Engineer: The target is a tRNA-splicing endonuclease subunit Sen15 domain-containing protein from Cantharellales.

Target sequence: MEGHPCVRDPLLELCIAHHVSYKYNDLQTVCARYPKHAQSLFQTYNDMIYVQQWVDVNVVEIAELSRAIVTGRKAADEPMRIVVPCSLSENLSIKWLNDVFQNCSPIPNEIWIGIVGDDSSMVYYKLSKGIVKPPM

Starting nanobody: QVQLQESGGGLVQSGGSLRLSCAASRNLYLFILMGWYRQAPGNQRELVASIDFFGKTEYVDSVKGRFTISRDIAENTVYLQMNSLNPEDTAVYYCKGTRYKGEGTVDYWGKGTQVTVSS

Predicted starting complex, target first:
């Protein structure tokens, strides 16, 4: 049986808790599967661990988006956050943002976008559900 | 502007030791793989040792047990400790770093440092 992303599962927390922890080999494999996003994923993952010193950092593949996200906590007593690695050259649209929210289950109230610049700089932006509404 | 600069080469007698350093102008955690290569005159450049992002190392058979690759992330430096050197180790040694770029990878090379082992 092929593995599935845990999107649209009403037990998203359980799915995240039950998925295999993604380490170097899992990260390398996911980067190879989605080469378009490998740079942003690798750099965001490492920044979260080594620069920001987050804990419980995991890579979660979302097949519907053809990319991976990174989850983690700023500290052991902080809530789990969802970070979407993006390159500076990527086009971010309202539809894209809505697709990200809709493919996280349960739909989160907020996500962070980790933007990787050409000079390897990292910037994180918080986006709340309700701030960006899809055009009707 | 990724730059890699090797140092520590020189002339050493057979059986001696040298430690090469490769200073990176950017943080080492940006590289998926770092390594040392060498090239003797008339030969192809060959891998000597590598260390991946998670610290896993690999060595060509001819240097196993004699050479050790290591790194210091805080100093942005990769090292090659070379022990029990013999004349066949004589070569220009190059530092290489590989990182993701776009949908592929890009390699960065240092300018090289000469190691000469006399009998």
């Amino acid at each position: 049986m092929e593995g599935h992303p845990c999107v649209r599962d009403p037990l998203l927390e359980l799915c995240i808790a039950h998925h295999v922890s993604y380490k170097y080999n899992d990260l390398q494999t996911v980067c190879a599967r989605y080469p378009k996003h490998a740079q942003s994923l690798f750099q965001t993952y490492n920044d979260m661990i080594y620069v920001q010193q987050w804990v419980d950092v995991n890579v979660v593949e979302i097949a519907e988006l053809s990319r991976a996200i990174v989850t983690g906590r700023k500290a052991a007593d902080e809530p789990m956050r969802i970070v979407v690695p993006c390159s500076l050259s990527e086009n971010l649209s309202i539809k894209w943002l809505n697709d990200v929210f809709q493919n996280c289950s349960p739909i989160p109230n907020e996500i962070w976008i980790g933007i990787v610049g050409d000079d390897s700089s990292m910037v994180y932006y918080k986006l709340s559900k309700g701030i960006v509404k899809p055009p009707m | 502007q990724v730059q890699l600069q090797e140092s520590g080469g020189g002339l050493v007698q057979s059986g001696g030791s040298l430690r090469l350093s490769c200073a990176a102008s950017r943080n080492l955690y940006l590289f998926i793989l770092m390594g040392w290569y060498r090239q003797a005159p008339g030969n192809q450049r060959e891998l000597v040792a590598s260390i991946d992002f998670f610290g896993k190392t690999e060595y060509v058979d001819s240097v196993k047990g004699r050479f050790t690759i290591s790194r210091d992330i805080a100093e942005n430096t990769v090292y090659l400790q070379m022990n029990s050197l013999n004349p066949e180790d004589t070569a220009v040694y190059y530092c290489k770093g590989t990182r993701y770029k776009g949908e592929g990878t890009v390699d960065y090379w240092g300018k090289g440092t000469q190691v000469t082992v006399s009998s």

Analyst: All structures and binding outcomes here are computational predictions, and none has been measured.

Engineer: Numbering sequentially along each chain, the first change is G102→T in the binder's CDR3. The glycine's backbone hydrogen-bonds to target Q39. What happens?

Analyst: Predicted affinity falls sharply against the start, which stays the reference. No reliable pose emerges. A branched side chain may not fit where the backbone approaches the target so closely.

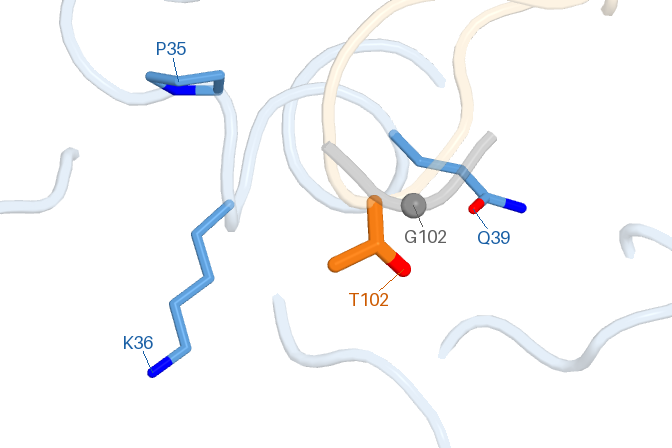
G102→T laid onto the earlier pose near target P35, K36 and Q39, with the old residue gray, the new one orange and the target's residues blue. The close-ups each come from a single predicted structure, whose polar contacts are dashed; some don't hold up in repeat predictions, and the text doesn't count them.

Engineer: Binder R99 hydrogen-bonds to target Q43 and S120. What about R99→A?

Analyst: That design ranks lower, and its placement is uncertain. Alanine has neither the reach nor the donor groups for those bonds, which probably explains it.

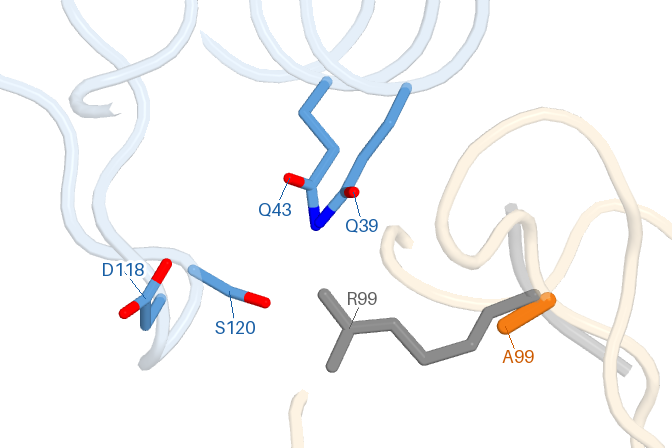
R99→A beside target Q39, Q43, D118 and S120.

Engineer: In CDR2, F53 rests against target F42, N46 and Y50. How does F53→Y fare?

Analyst: Predicted binding is improved, and this becomes the reference. Y53 contacts target L27, F42, Y45 and N46, and hydrogen-bonds to N46. Binder I32 gains a backbone bond to target Q28, while binder Y29 loses its own to N46. The hydroxyl seems to suit a site mixing hydrophobic and polar groups.

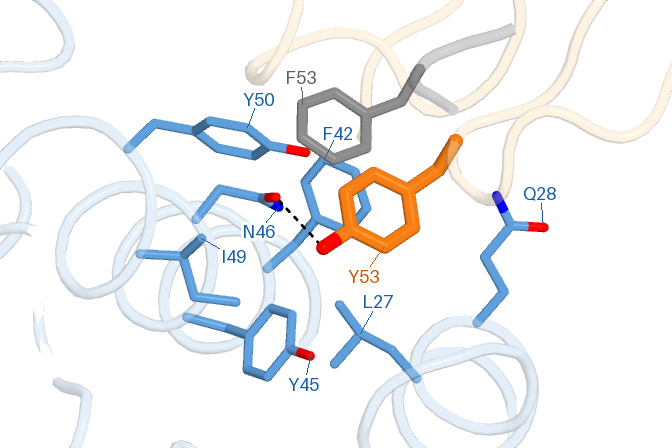
F53→Y among target L27, F42, Y45, N46 and Y50.

Engineer: And Y29→N in CDR1, where the tyrosine lies against target N46, Y50 and V51?

Analyst: It is predicted to impair binding. N29 touches target N46 and bonds to it through the backbone, but no longer reaches Y50 or V51, and binder Y53 loses some packing. New contacts from binder R26 and R99 apparently cannot make up for the missing ring.

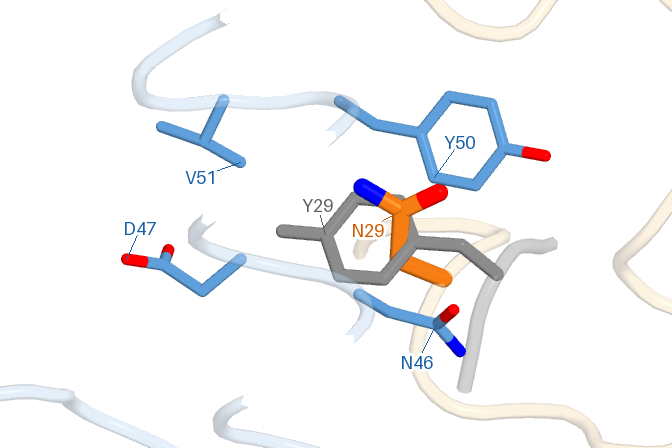
Y29→N beside target N46, Y50 and V51.

Engineer: Next door, binder L30 touches target Q43. What does L30→R do?

Analyst: Predicted affinity falls. Yet arginine keeps that contact and adds a hydrogen bond to the backbone of target S120, and binder Y29 regains its bond to target N46. The contacts don't explain the decline.

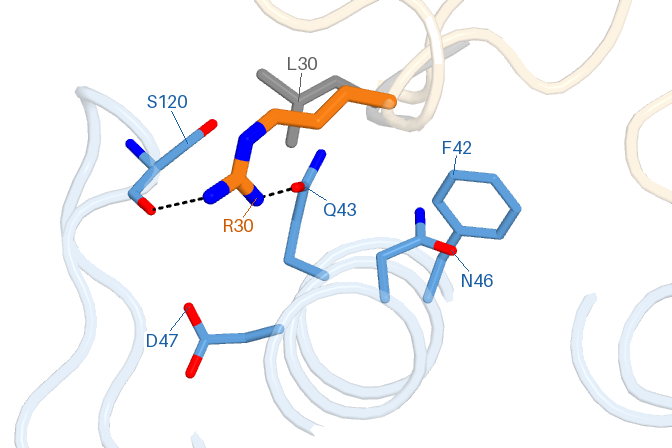
L30→R near target Q43, N46 and S120.

Engineer: In the reference, binder R99 hydrogen-bonds to target S120. How about R99→G?

Analyst: Predicted binding is reduced. Glycine makes no lasting contact, the pose shifts, and binder I32 loses its bond to target Q28. Together with the alanine result, this suggests that the long polar side chain helps position the nanobody.

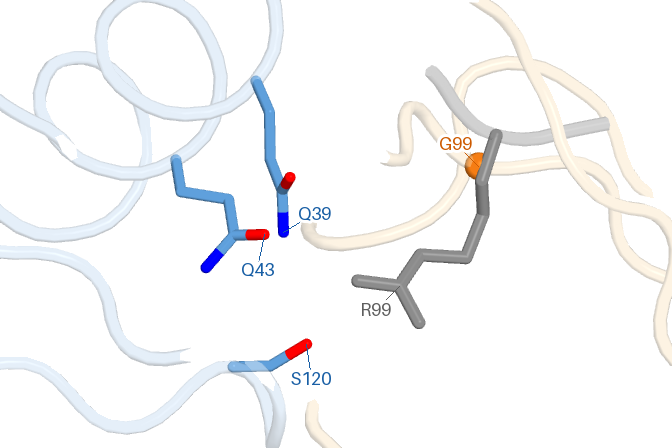
R99→G with target Q39, Q43 and S120.

Engineer: Consider Y53→R + Y100→I. Binder Y53 contacts target L27, F42, Y45 and N46, while Y100 in CDR3 sits against target C31, A38, Q39 and F42.

Analyst: The design ranks far lower and has no dependable pose. Removing both rings around target F42 plausibly undermines the interface, though neither change can be blamed alone.

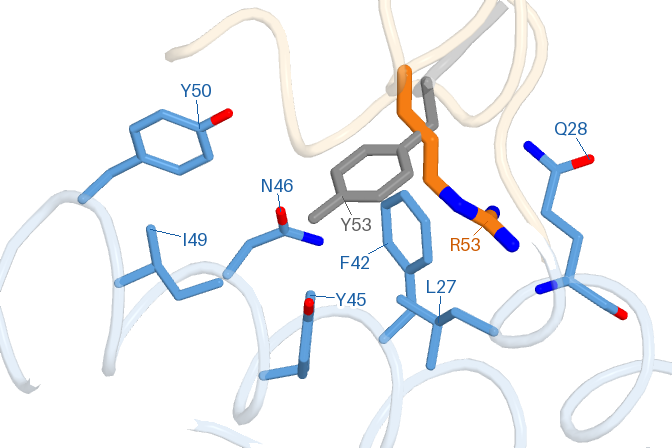
Y53→R laid onto the earlier pose among target L27, F42, Y45 and N46.

Engineer: What if the ring against target C31, A38, Q39 and F42 stays, with only Y100→F?

Analyst: That is predicted to be deleterious. Phenylalanine keeps the same neighbours, but binder I32 loses its backbone bond to target Q28. The hydroxyl may help indirectly, since it has no evident bonding partner.

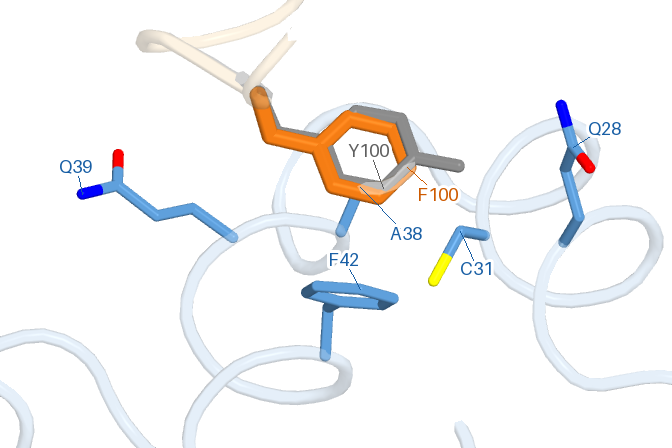
Y100→F against target Q28, C31, A38, Q39 and F42.

Engineer: Back in CDR1, what about L30→N + I32→L? L30 touches target Q43, and I32 leans on target F42 with a backbone bond to Q28.

Analyst: Predicted affinity rises, so both changes join Y53 in the reference. N30 still touches target Q43, and L32 still meets target F42, without the Q28 bond. Binder Y29 recovers its backbone bond to target N46. The loop may settle more comfortably, but the two contributions can't be separated.

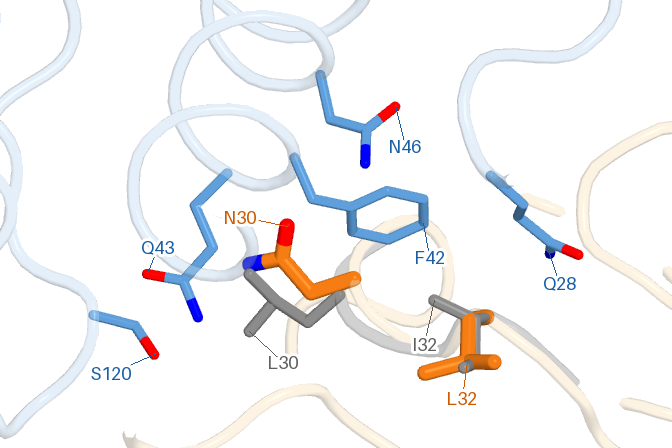
L30→N + I32→L near target Q28, F42, Q43 and N46.

Engineer: E103 in CDR3 lies against target K36. What comes of E103→H?

Analyst: It ranks lower. Histidine still touches the lysine, so the likely cost is the loss of a negative charge beside a positive one.

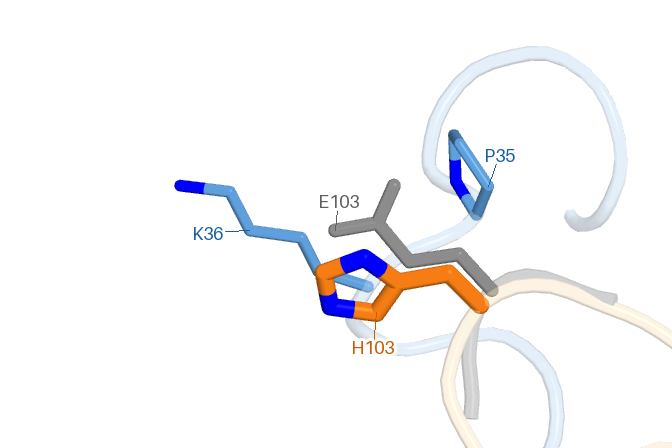
E103→H near target P35 and K36, with the old binder laid onto the new pose.

Engineer: Next is R26→D + G102→S. R26 in CDR1 hydrogen-bonds to the backbone of target D119, and G102 has its backbone bond to target Q39.

Analyst: Predicted binding is greatly reduced. D26 finds no stable partner, and S102 only grazes target Q39. Binder N30 and E103 also lose their contacts. Aspartate could be repelled by target D119, and serine could crowd the approach to Q39, as threonine may. Either or both might be responsible.

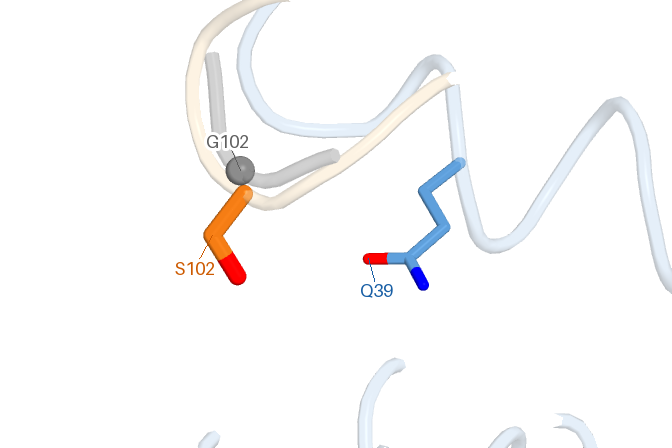
G102→S beside target Q39.

Engineer: And Y100→I + K101→L? Y100 covers target C31, A38, Q39 and F42, whereas binder K101 just brushes Q39.

Analyst: Predicted affinity falls steeply, with no trustworthy pose to inspect. Losing the well-packed tyrosine is the more obvious suspect, but this pair doesn't isolate it.

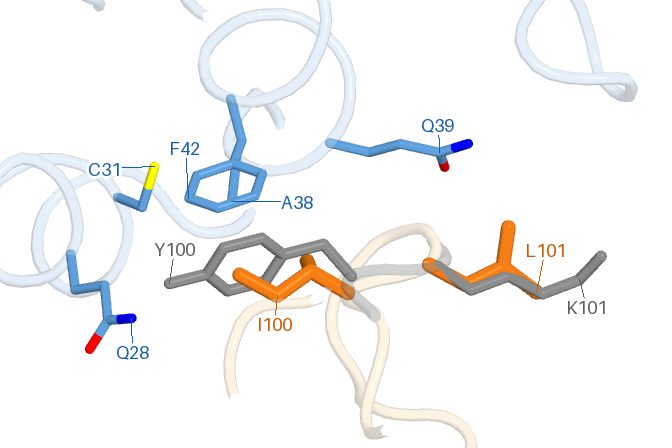
Y100→I + K101→L laid onto the earlier pose near target C31, A38, Q39 and F42.

Engineer: F54 in CDR2 touches target N25 and D26. What about F54→L + Y100→R, which also replaces the ring against target C31, A38, Q39 and F42?

Analyst: The pair is predicted to be strongly deleterious, and the binder can't be placed with confidence. A charged arginine probably suits that largely nonpolar patch poorly, although the leucine's share is unknown.

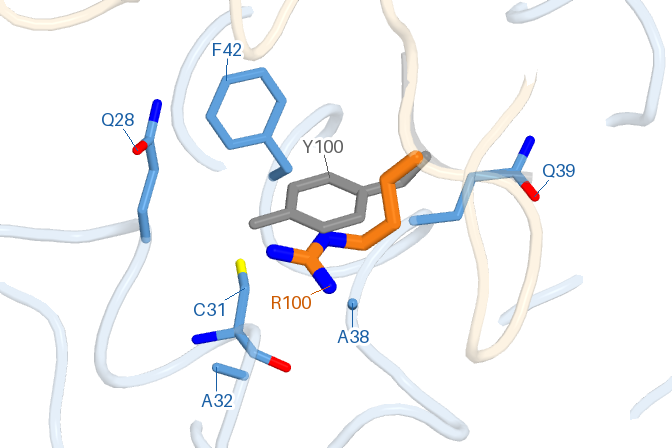
Y100→R laid onto the earlier pose near target C31, A38, Q39 and F42.

Engineer: Binder Y53 now contacts target L27, F42 and N46, with a hydrogen bond to N46. What does the reversal, Y53→F, give?

Analyst: It ranks far below the reference. F53 meets target Y24, F42, N46 and Y50 but makes no hydrogen bond, and binder Y100 loses contact with target C31. Tyrosine is thus favored in two backgrounds, perhaps because its hydroxyl anchors the ring.

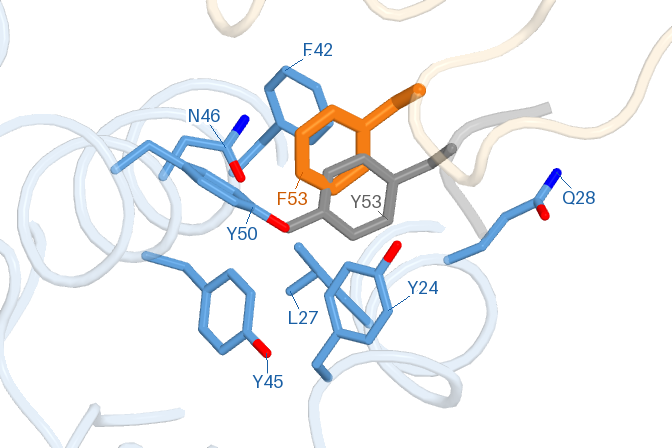
Y53→F among target Y24, L27, F42, N46 and Y50.

Engineer: How does Y29→F compare? Binder Y29 lies against target N46 and Y50, with a backbone bond to N46.

Analyst: It is predicted to impair binding severely. Phenylalanine makes only glancing contact with target N46 and S120. Since asparagine also ranks lower here, the position seems to need the ring and its polar tip together.

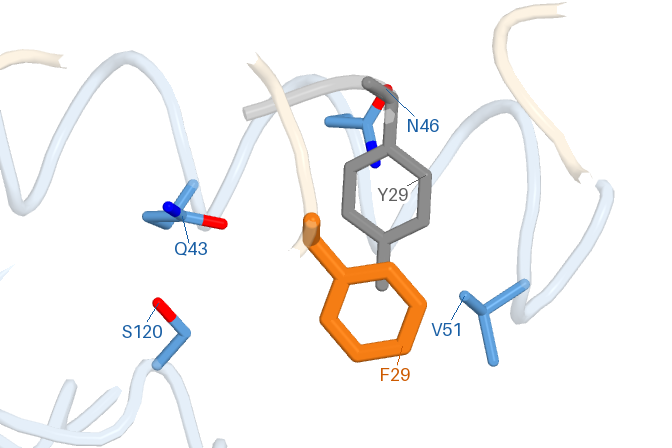
Y29→F near target Q43, N46, V51 and S120, with the old binder laid onto the new pose.

Engineer: What about F54→I, replacing the binder ring that rests on target N25 and D26?

Analyst: Predicted affinity rises sharply, making this the reference. I54 sits against target Y24 and N25, and binder Y29 regains target V51. Binder Y53 leaves target N46 and hydrogen-bonds to the backbone of Y24, N25, L27 and Q28. The smaller, branched side chain may let CDR2 seat more closely against that helix.

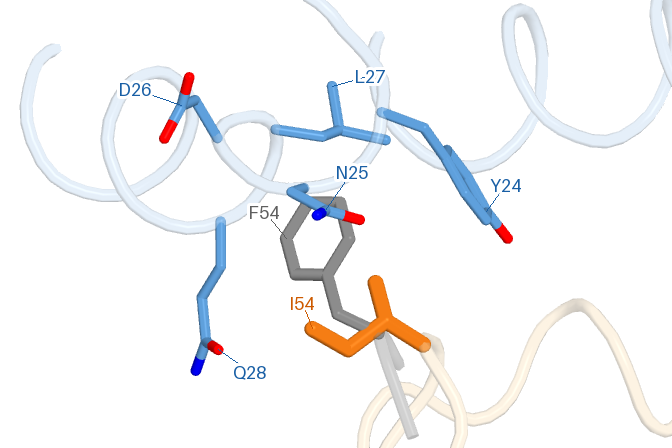
F54→I beside target Y24, N25, D26, L27 and Q28.

Engineer: Which design is best overall?

Analyst: The one carrying L30→N + I32→L + F53→Y + F54→I. It ranks far higher than the start, and its interface is predicted with confidence.

Final sequence: QVQLQESGGGLVQSGGSLRLSCAASRNLYNFLLMGWYRQAPGNQRELVASIDYIGKTEYVDSVKGRFTISRDIAENTVYLQMNSLNPEDTAVYYCKGTRYKGEGTVDYWGKGTQVTVSS

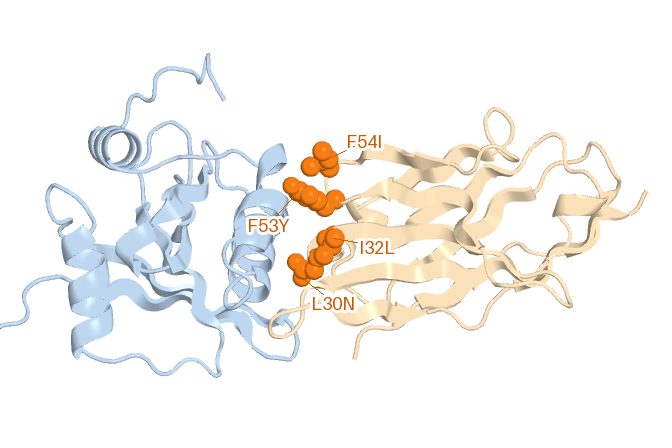
The final complex, with the target pale blue, the binder pale orange and the side chains that differ from the start as orange spheres.

Engineer: So what does this target want from a binder?

Analyst: The predictions favor three binder tyrosines on its helices: Y29 against target N46, Y50 and V51; Y53 between target F42 and the backbone from Y24 to Q28; and Y100 against target C31, A38, Q39 and F42. Phenylalanine ranks lower at each, so a ring alone appears insufficient.

Around these, they favor isoleucine over phenylalanine at binder position 54, and N30 with L32 as a pair. In CDR3 they favor R99 reaching target S120, glycine at 102 against target Q39, and acidic E103 beside target K36. Binder R26 bonds to target D119, though its value is never isolated.

They argue against shortening binder R99, adding a side chain at 102, placing arginine at 30, or replacing any of the three tyrosines.